# Fitting a minibinder to a mandelate racemase family protein

The starting design, a 92-residue minibinder, lays an extended strand between strands of its target and rests two helices on the neighboring surface. The target is a bacterial mandelate racemase/muconate lactonizing enzyme C-terminal domain-containing protein, possibly just one domain of it.

Target sequence: MRDQLDGWATAGFTAVKIKVGEDHGARLARDTSRVRQARAALGPHIDLFVDANGAYGAQQAINWWRNLHDSGAQVTWFEEPVSSDDLAGLARVRDAVGADVTAGEYGYDLTYFGRMLAAEAVDCLQVDVTRCGGITEWLRIAAVAASRHLDVSGHCAPHAHAAVAAATPNLRHLEWFHDHTRIESLLFDGATEAVNGTLTLTDAPGNGLTLRRHRAEQFRVS

Starting design: MKKLKLFAYQGLFGGDLSEEDIELIARVANKFIEEEKRRVRRESDEDLSDEEIDDLIFFKAFSFMSDLISAALRGSENIDESFYDLYKRHSR

The two are predicted to dock like this:
């Protein structure tokens, strides 16, 4: 963990997210220790995000975040502290913590995001163009979020998002997902590197990626 | 040229997917991609170029790959069974 976080800090990323909620939230001390190690590795100026993938209960998430905050960890983004199906729980955590509360990576249509917005459940929507119904549905979701003065963030696959994200006035950022980029480079040509924590949109047609030919041969046992 | 802000994410508790898992995901994703290319060619009335076929299947391929990665990150003791189920769901 430390070497990867140091690498991103040196590469100019201004925000880094780590996973918490180990063993369905049964390992709070380990979660806390991991956040402290991440803060130490990143220094005091990089935004530190956490993602629980729905592992906590609402009160558990609130208490855990407050203990981190009191200890000087500056966590500013708390993703999916409870299940994204628990919109009331998301709203409760949002009201109680000082971090932005976010969810939505599992959202498959505008109706789900409409319910999320009506519940006032999040401070920023996280949307995945490969799951939410494609580019047209993404633009509809982003417009409804904008009507409530909320931004959208792209879940994963930053190259797949690049064109639609550039067309989205209330885009906050895209997720540079480490293991995802490792596999993208094996399956696609045209992936560009992050430069100073940004992705530059190219003039290439479509999304700028192409499927690599002869992939099966590359993965055969020698 | 537009520059899009990124945040970086490490999706495992203190580590990365193993090279073995990366290779397995790539193989399964590639098999799915090749089957989808064949399906599009069978169902099309037109003689589509390789680029046109790639564009038509792109989001479906990415969605499947993303689901495989998510399954692997959950520490799947039954990773093969999870991948098989995902393959079947995405194939139709």
């Amino acid at each position: 963990m430390r070497d990867q976080l140091d690498g991103w800090a040196t590469a100019g990323f201004t925000a880094v997210k780590i996973k918490v909620g180990e063993d369905h939230g049964a390992r709070l001390a380990r979660d806390t220790s991991r956040v402290r190690q991440a803060r130490a590795a990143l220094g005091p100026h990089i935004d530190l995000f956490v993602d629980a993938n729905g592992a906590y209960g609402a009160q558990q998430a609130i208490n855990w975040w407050r203990n981190l905050h009191d200890s000087g960890a500056q966590v500013t983004w708390f993703e999916e502290p409870v299940s994204s199906d628990d919109l009331a729980g998301l709203a409760r955590v949002r009201d109680a913590v000082g971090a932005d509360v976010t969810a939505g990576e599992y959202g498959y249509d505008l109706t789900y995001f409409g319910r999320m917005l009506a519940a006032e459940a999040v401070d920023c929507l996280q949307v995945d163009v490969t799951r939410c119904g494609g580019i047209t549905e993404w633009l509809r979701i982003a417009a409804v979020a904008a009507s409530r003065h909320l931004d959208v963030s792209g879940h994963c696959a930053p190259h797949a998002h690049a064109a639609v994200a550039a067309a989205t006035p209330n885009l906050r950022h895209l997720e540079w997902f480490h293991d995802h980029t490792r596999i993208e480079s094996l399956l696609f040509d045209g992936a560009t590197e992050a430069v100073n924590g940004t992705l530059t949109l190219t003039d290439a047609p479509g999304n700028g990626l192409t499927l690599r030919r002869h992939r099966a041969e590359q993965f055969r046992v020698s | 040229m537009k520059k899009l802000k990124l945040f970086a994410y490490q999706g495992l508790f203190g580590g990365d997917l193993s090279e073995e898992d990366i290779e397995l995901i790539a193989r399964v994703a590639n098999k799915f991609i090749e089957e989808e290319k064949r399906r599009v060619r069978r169902e099309s009335d037109e003689d589509l170029s390789d680029e046109e076929i790639d564009d038509l299947i792109f989001f479906k391929a990415f969605s499947f790959m993303s689901d495989l990665i998510s399954a692997a990150l959950r520490g799947s003791e039954n990773i093969d069974e999870s991948f098989y189920d995902l393959y079947k769901r995405h194939s139709r």

All structures and binding outcomes here come from computation, not experiment. Each variant is built on and compared with the incumbent, the best design so far. Edited residues belong to the binder, and the partners they touch belong to the target.

## The strand and its helical neighbors

What do Leu4Ile, Lys5Thr, Tyr9Met and Phe59Trp do together? Leu4 touches target Ala162 and Ala165, Lys5 meets His173, Tyr9 spans Lys17, Asp51 and Phe177, and Phe59 covers Thr130 and Ile135.

The set is predicted to be neutral, and the starting design stays. Ile4 and Thr5 keep their backbone pairing, Met9 gives up Asp51 and a backbone bond to His178, and Trp59 moves to Ala160. These positions appear to allow some repacking.

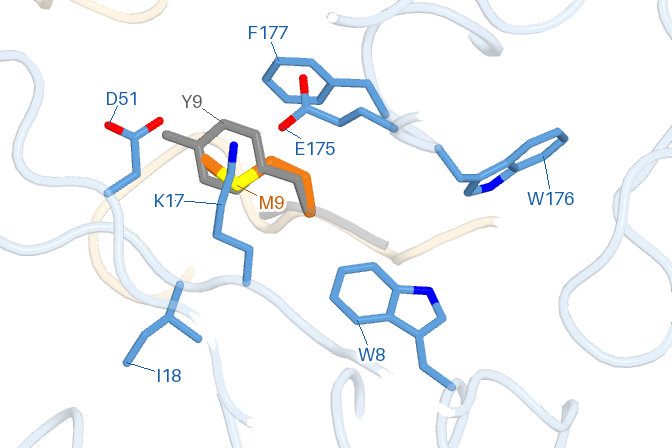
Tyr9Met near target Lys17, Asp51 and Phe177, with the old side chain gray, the new one orange and target residues blue. The close-ups each come from a single predicted structure, whose polar contacts are dashed; the description keeps to bonds found in a majority of the models.

How does a variant with Lys2Asn, Lys3Ala and Ile25Gln fare? Lys2 touches target Ala166 and pairs with the Leu201 backbone, Lys3 grazes Thr200, and Ile25 rests on Ile183.

It is expected to be a far weaker binder and is dropped. Its placement is too uncertain to read contacts from. A polar glutamine may suit the hydrophobic Ile183 poorly, but no edit can be singled out.

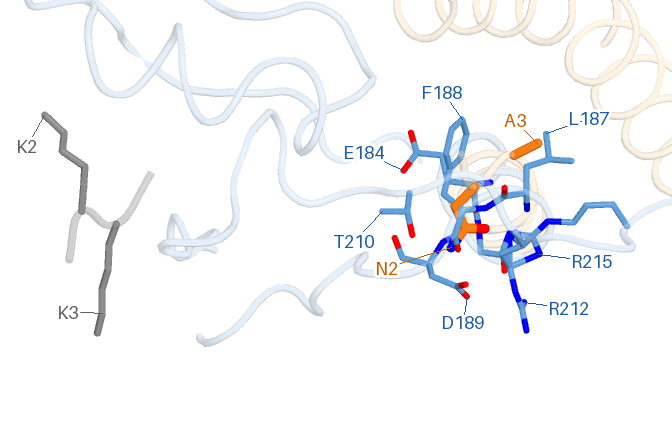
Lys2Asn and Lys3Ala, with the variant laid onto the earlier design's pose, near target Leu187, Phe188 and Arg212.

What about Tyr9Asn with Ile69Asp? Tyr9 lies across target Lys17, Glu175 and Phe177, while Ile69 contacts His180 and Ile183.

Computed binding goes down, so neither edit is kept. Asn9 hydrogen-bonds to Glu175 but covers less surface. Asp69 brings a negative charge near target Asp179, a plausible source of repulsion.

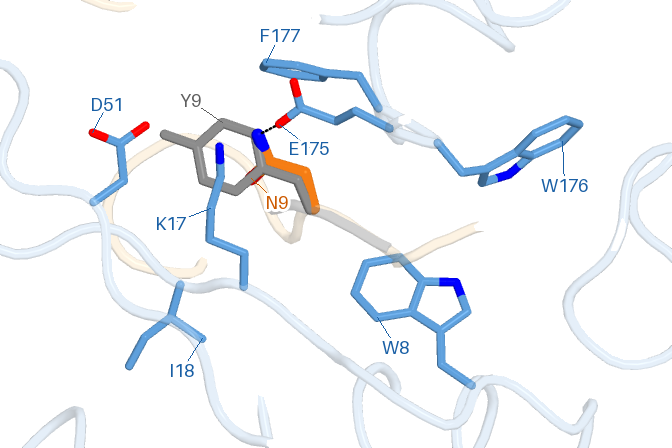
Tyr9Asn beside target Lys17, Glu175 and Phe177.

Do Ala26Leu and Ser49Thr matter? Ala26, on the first helix, touches target Phe219, and Ser49 has no lasting partner.

The pair is predicted to be neutral and is left behind. Leu26 exchanges Phe219 for Leu186 and Leu187, perhaps an even hydrophobic trade. Thr49 stays clear of the target.

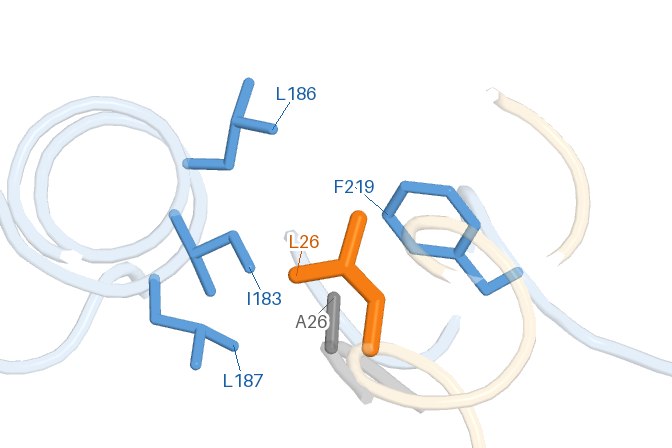
Ala26Leu among target Leu186, Leu187 and Phe219.

What follows from Gln10Tyr, Leu17Tyr and Ser63Asp? Gln10 sits against target Met1 and Trp8, Leu17 against Asp179, and Ser63 against Thr130.

These edits are expected to hurt and are discarded. Tyr10 adds Gln4, Leu5 and His178, Tyr17 reaches Ile183, and Asp63 forms a salt bridge with Arg131. Binder Asp16 loses its hydrogen bond to His178, so the rings may disturb the loop, though the contacts offer no clear explanation.

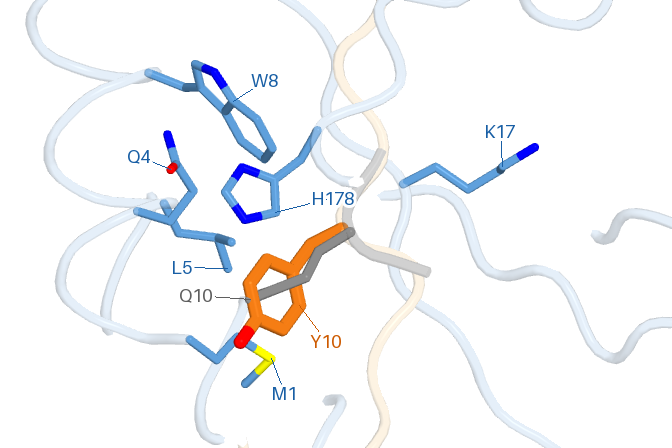
Gln10Tyr with target Met1, Gln4, Trp8 and His178.

Where do Leu6Tyr, Leu12Glu and Ser18Glu lead? Leu6 nestles among target Phe13, Leu174, Trp176, Ala194 and Leu199. Leu12 has no regular contact, and Ser18 only brushes Arg182.

The variant is expected to be a weaker binder, leaving the incumbent in place. Tyr6 hydrogen-bonds to the Pro158 backbone but loses Phe13 and Ala194. Glu12 pairs with Lys19, and Glu18 remains peripheral. A larger, polar-tipped ring may fit this hydrophobic pocket less well.

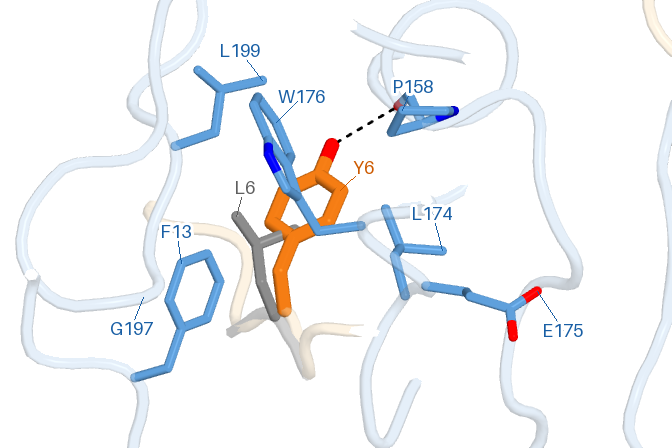
Leu6Tyr among target Phe13, Pro158, Trp176 and Leu199.

## The helical face and the strand beside it

What is the effect of Ile22Val and Met65Ile? Ile22 contacts target Arg182 and Ile183, and Met65 lies over Ile183, Leu187 and Phe188.

The pair is predicted to be beneficial, and both edits enter the incumbent. Val22 retains Ile183, Ile65 settles on His180 and Ile183, and binder Asn30 gains a hydrogen bond to the Ala216 backbone. Shorter side chains may let the helices seat better, although neither edit is tested alone.

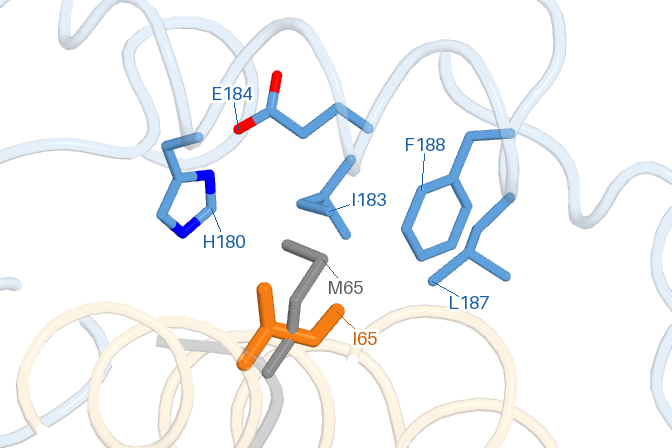
Met65Ile near target His180, Ile183, Leu187 and Phe188.

How do Leu4Phe, Ala8Glu and Phe59Ile compare? Leu4 touches target Ala162 and Leu174, Ala8 faces Trp8 and Phe13, and Phe59 spreads over Val129, Thr130, Gly134 and Ile135.

Computed binding falls, and the variant is set aside. Phe4 shifts toward Leu171 and Leu201, Ile59 holds only Val129, and Glu8 puts a charge against aromatic rings. That charge is a likely cost, though not an isolated one.

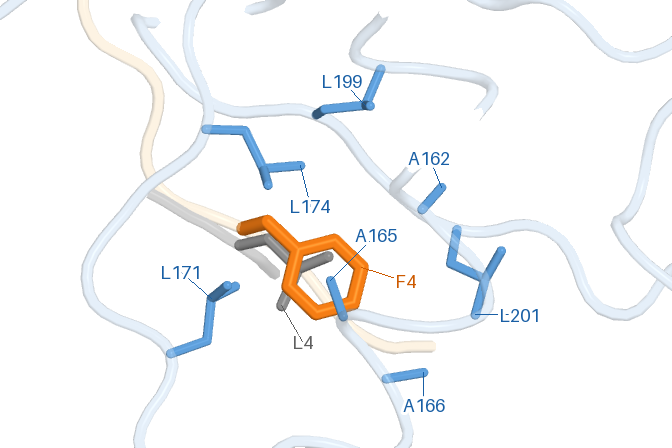
Leu4Phe among target Ala165, Leu171, Leu174 and Leu201.

What happens with Phe58Gln, Ile69Thr and Leu73Thr? On the second helix, Phe58 touches target Ala160, Asn207 and Leu209, Ile69 meets Asp179, His180 and Ile183, and Leu73 rests on Phe177.

They are expected to help, and all three are carried forward. Gln58 hydrogen-bonds to Asn207 and the Leu209 backbone, Thr69 adds Phe177, and the Thr73 backbone bonds to Lys19. Uncharged polar side chains seem to suit these partly polar surroundings.

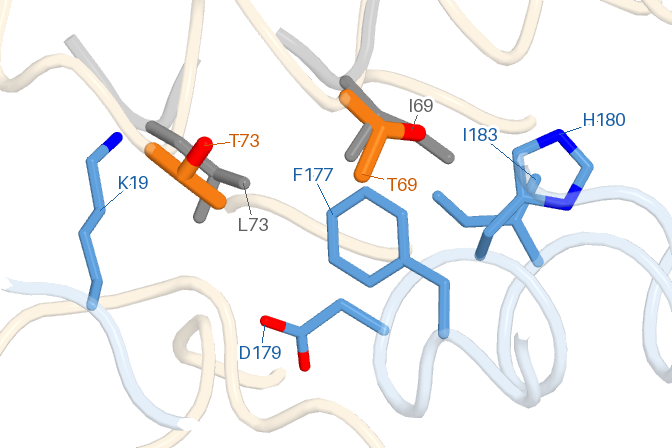
Ile69Thr and Leu73Thr near target Lys19, Phe177, Asp179 and His180.

What comes of Tyr9Lys, Gly11Ser and Asn30Glu? Tyr9 lies on target Lys17 and its neighbors, Gly11 skims Lys19 and Phe177, and Asn30 touches Phe219 and bonds to the Ala216 backbone.

The combination is predicted to be deleterious and is not adopted. Ser11 hydrogen-bonds to Asp179, while Glu30 keeps only a packing contact with Ala216. Lys9 sits close to target Lys17, and those positive charges probably repel.

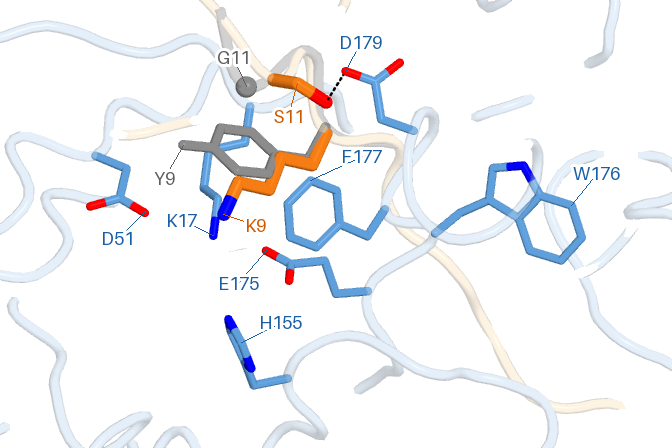
Tyr9Lys and Gly11Ser near target Lys17, Glu175 and Asp179.

What changes with Lys2Glu, Phe7Tyr, Tyr9Leu and Phe62Leu? Lys2 bonds to the target Ala166 backbone, Phe7 and Tyr9 both touch Lys17 and Glu175, and Phe62 spans Thr130, Ala160 and Phe188.

Computed binding holds about level, so the incumbent remains. Tyr7 adds hydrogen bonds to Lys17, Gln126 and Glu175. Glu2 loses the Ala166 bond, Leu9 loses Ile18 and Asp51, and Leu62 keeps only Phe188. Gains and losses may cancel.

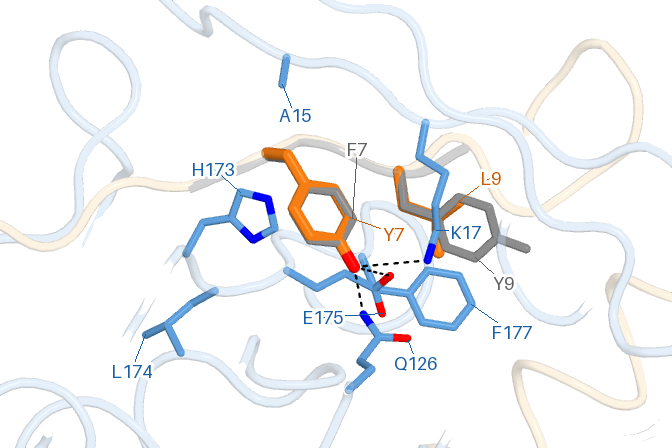
Phe7Tyr and Tyr9Leu beside target Lys17, Gln126, Glu175 and Phe177.

How does Tyr9Ile fare alongside Asp50Phe? Tyr9 reaches target Lys19 and Asp51 and pairs with the His178 backbone, while Asp50 lies against Arg213.

This pair is expected to hurt and goes no further. Ile9 loses those contacts, and Phe50 finds no stable partner. Met9 showed the same losses in a neutral variant, so suspicion falls on removing the acid near Arg213, or on isoleucine's branched shape.

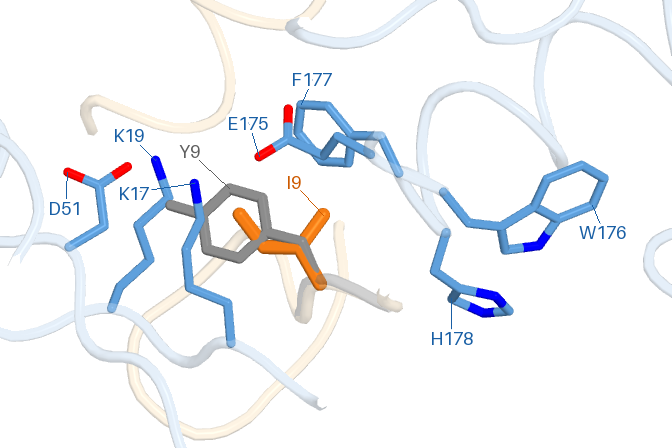
Tyr9Ile near target Lys17, Asp51, Phe177 and His178.

What difference do Lys3Arg and Ile65Val make? Lys3 lightly meets target Thr198, Leu199 and Thr200, and Ile65 contacts His180, Ile183 and Leu187.

They are predicted to be neutral and are not retained. Arg3 stays marginal, and Val65 only grazes its partners. Binder Ser66 gains a hydrogen bond to Asp128, which may offset the looser packing.

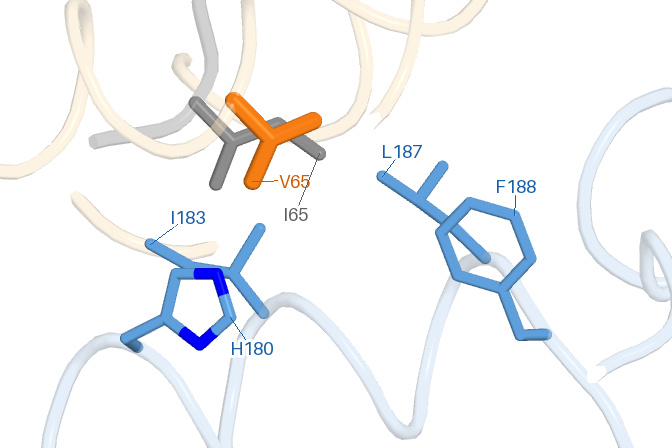
Ile65Val facing target His180, Ile183 and Leu187.

What do Lys37Arg, Val40Ala, Phe62Ile and Ser66Thr bring? Lys37 is near target Arg213, Val40 has no consistent contact, Phe62 covers a patch including Thr130 and Phe188, and Ser66 scarcely reaches Cys156 and His180.

Computed binding goes up, and this variant becomes the incumbent. Arg37 bonds to the Arg212 backbone despite the like charge of Arg213, and Ala40 stays off the target. Ile62 keeps Thr130, Ala160 and Phe188, while Thr66 touches Cys156 and hydrogen-bonds to His180. The new bonds plausibly contribute, but the credit is shared.

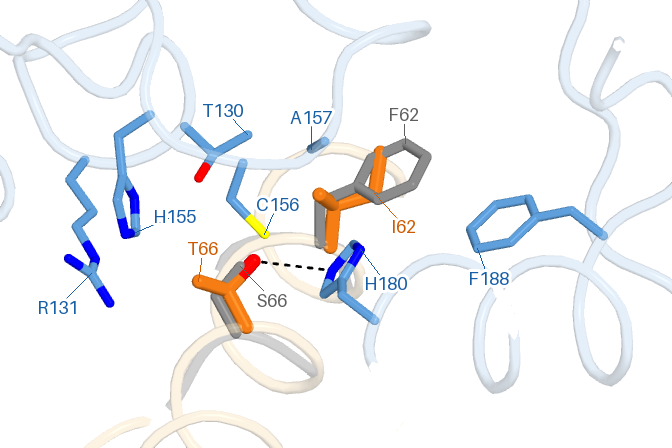
Phe62Ile and Ser66Thr near target Thr130, Cys156, His180 and Phe188.

## Strand pairing and the charged rim

What results from Lys5Pro and Asn30Glu? Lys5 touches target His173 and pairs with the Leu174 backbone, and Asn30 rests on Ala216.

The edits are expected to make little difference, and the incumbent stands. Pro5 keeps both contacts, presumably bonding through its carbonyl, since proline has no amide hydrogen. Glu30 forms a salt bridge with Arg215 without a net predicted gain.

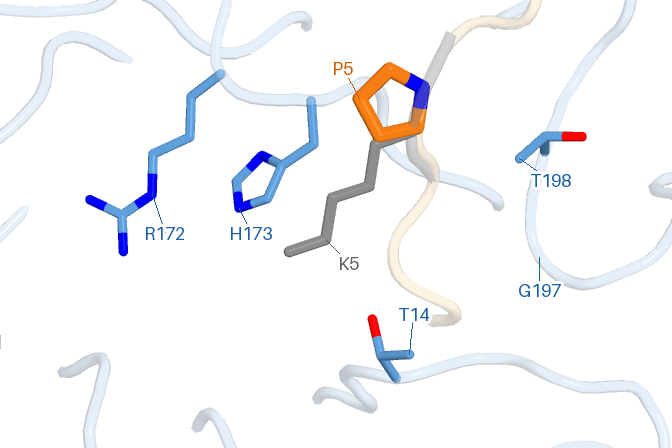
Lys5Pro beside target Arg172 and His173.

And Met1Ile, Asp67Ser and Thr69Ile? Met1 contacts target Thr200, Asp67 makes a salt bridge with Arg131, and Thr69 meets Phe177, Asp179 and His180.

The set is predicted to be deleterious and is dropped. Ile1 and Ser67 hardly reach their partners, while Ile69 adds Ile183. The missing salt bridge is a likely cost, and threonine may better suit the polar setting of position 69.

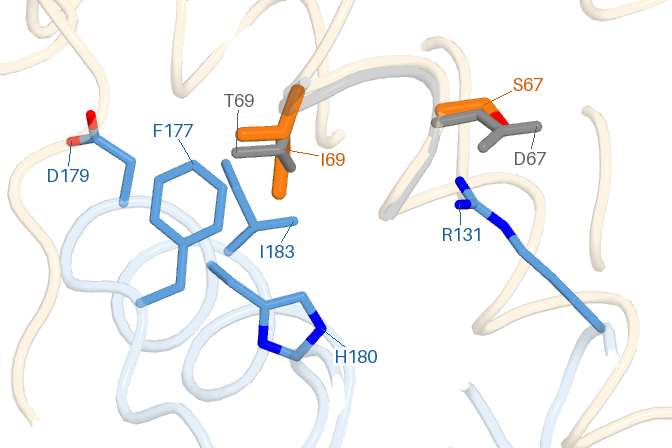
Thr69Ile and Asp67Ser near target Arg131, Asp179, His180 and Ile183.

How do Lys2Gln, Ala8Leu, Asn30Ile and Asp54Val play out? Lys2 touches target Ala166, Ala8 faces Trp8 and Phe13, Asn30 meets Ala216, and Asp54 contacts Leu211 and forms a salt bridge with Arg213.

The variant is expected to be a weaker binder and is not kept. Gln2 bonds to the Ala166 backbone, Leu8 reaches Val16 and Trp176, and Ile30 adds Leu187, but Val54 loses hold of the target. The lost charge pair, or crowding at position 8, could be responsible.

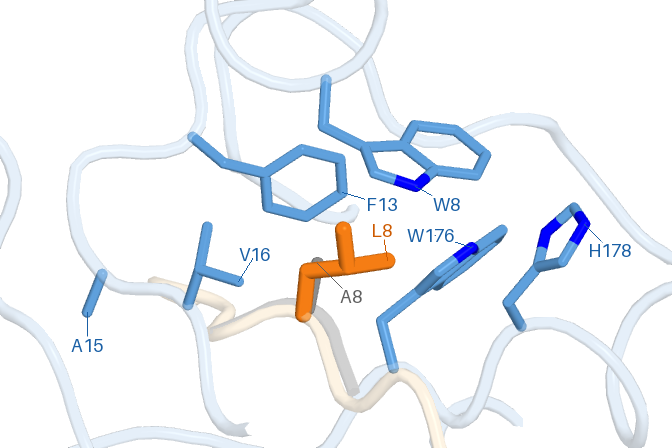
Ala8Leu among target Trp8, Phe13, Val16 and Trp176.

## What the target favors

The best design carries Ile22Val, Lys37Arg, Val40Ala, Phe58Gln, Phe62Ile, Met65Ile, Ser66Thr, Ile69Thr and Leu73Thr, all on the helices. It is predicted to bind far better than the start, with a confidently modelled interface.

Final design: MKKLKLFAYQGLFGGDLSEEDVELIARVANKFIEEERRRARRESDEDLSDEEIDDLIQFKAISFITDLTSAATRGSENIDESFYDLYKRHSR

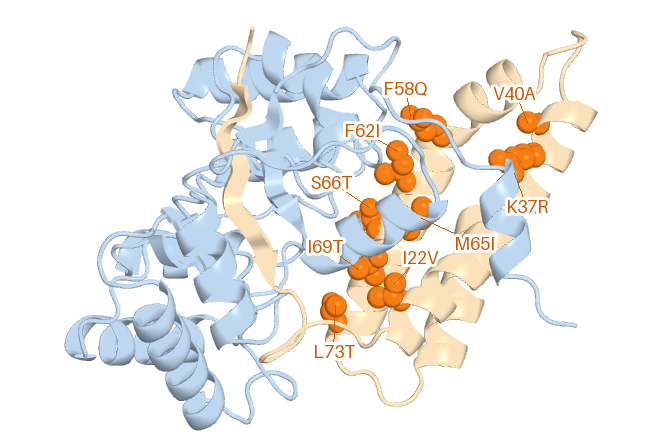
The whole final complex, with the target pale blue, the binder pale orange and side chains that differ from the start as orange spheres.

The predictions favor a binder strand that pairs along its backbone from positions 2 to 10, with leucine or isoleucine at 4, leucine at 6, an aromatic ring at 7 and a small residue at 8. Position 9 appears to accept tyrosine, methionine or leucine.

On the helices, they favor compact hydrophobic side chains at binder positions 22, 25, 62 and 65, facing target Ile183 and Phe188, and an aromatic at 59. Glutamine at 58, threonine at 66, 69 and 73, and arginine at 37 suit the more polar patches. Aspartates at 50, 54 and 67 complement target Arg213 and Arg131.

The predictions disfavor removing those acids, enlarging positions 6 or 8, and placing lysine at 9 or aspartate at 69 beside like charges. Because every variant combines edits, each single-position preference remains an inference.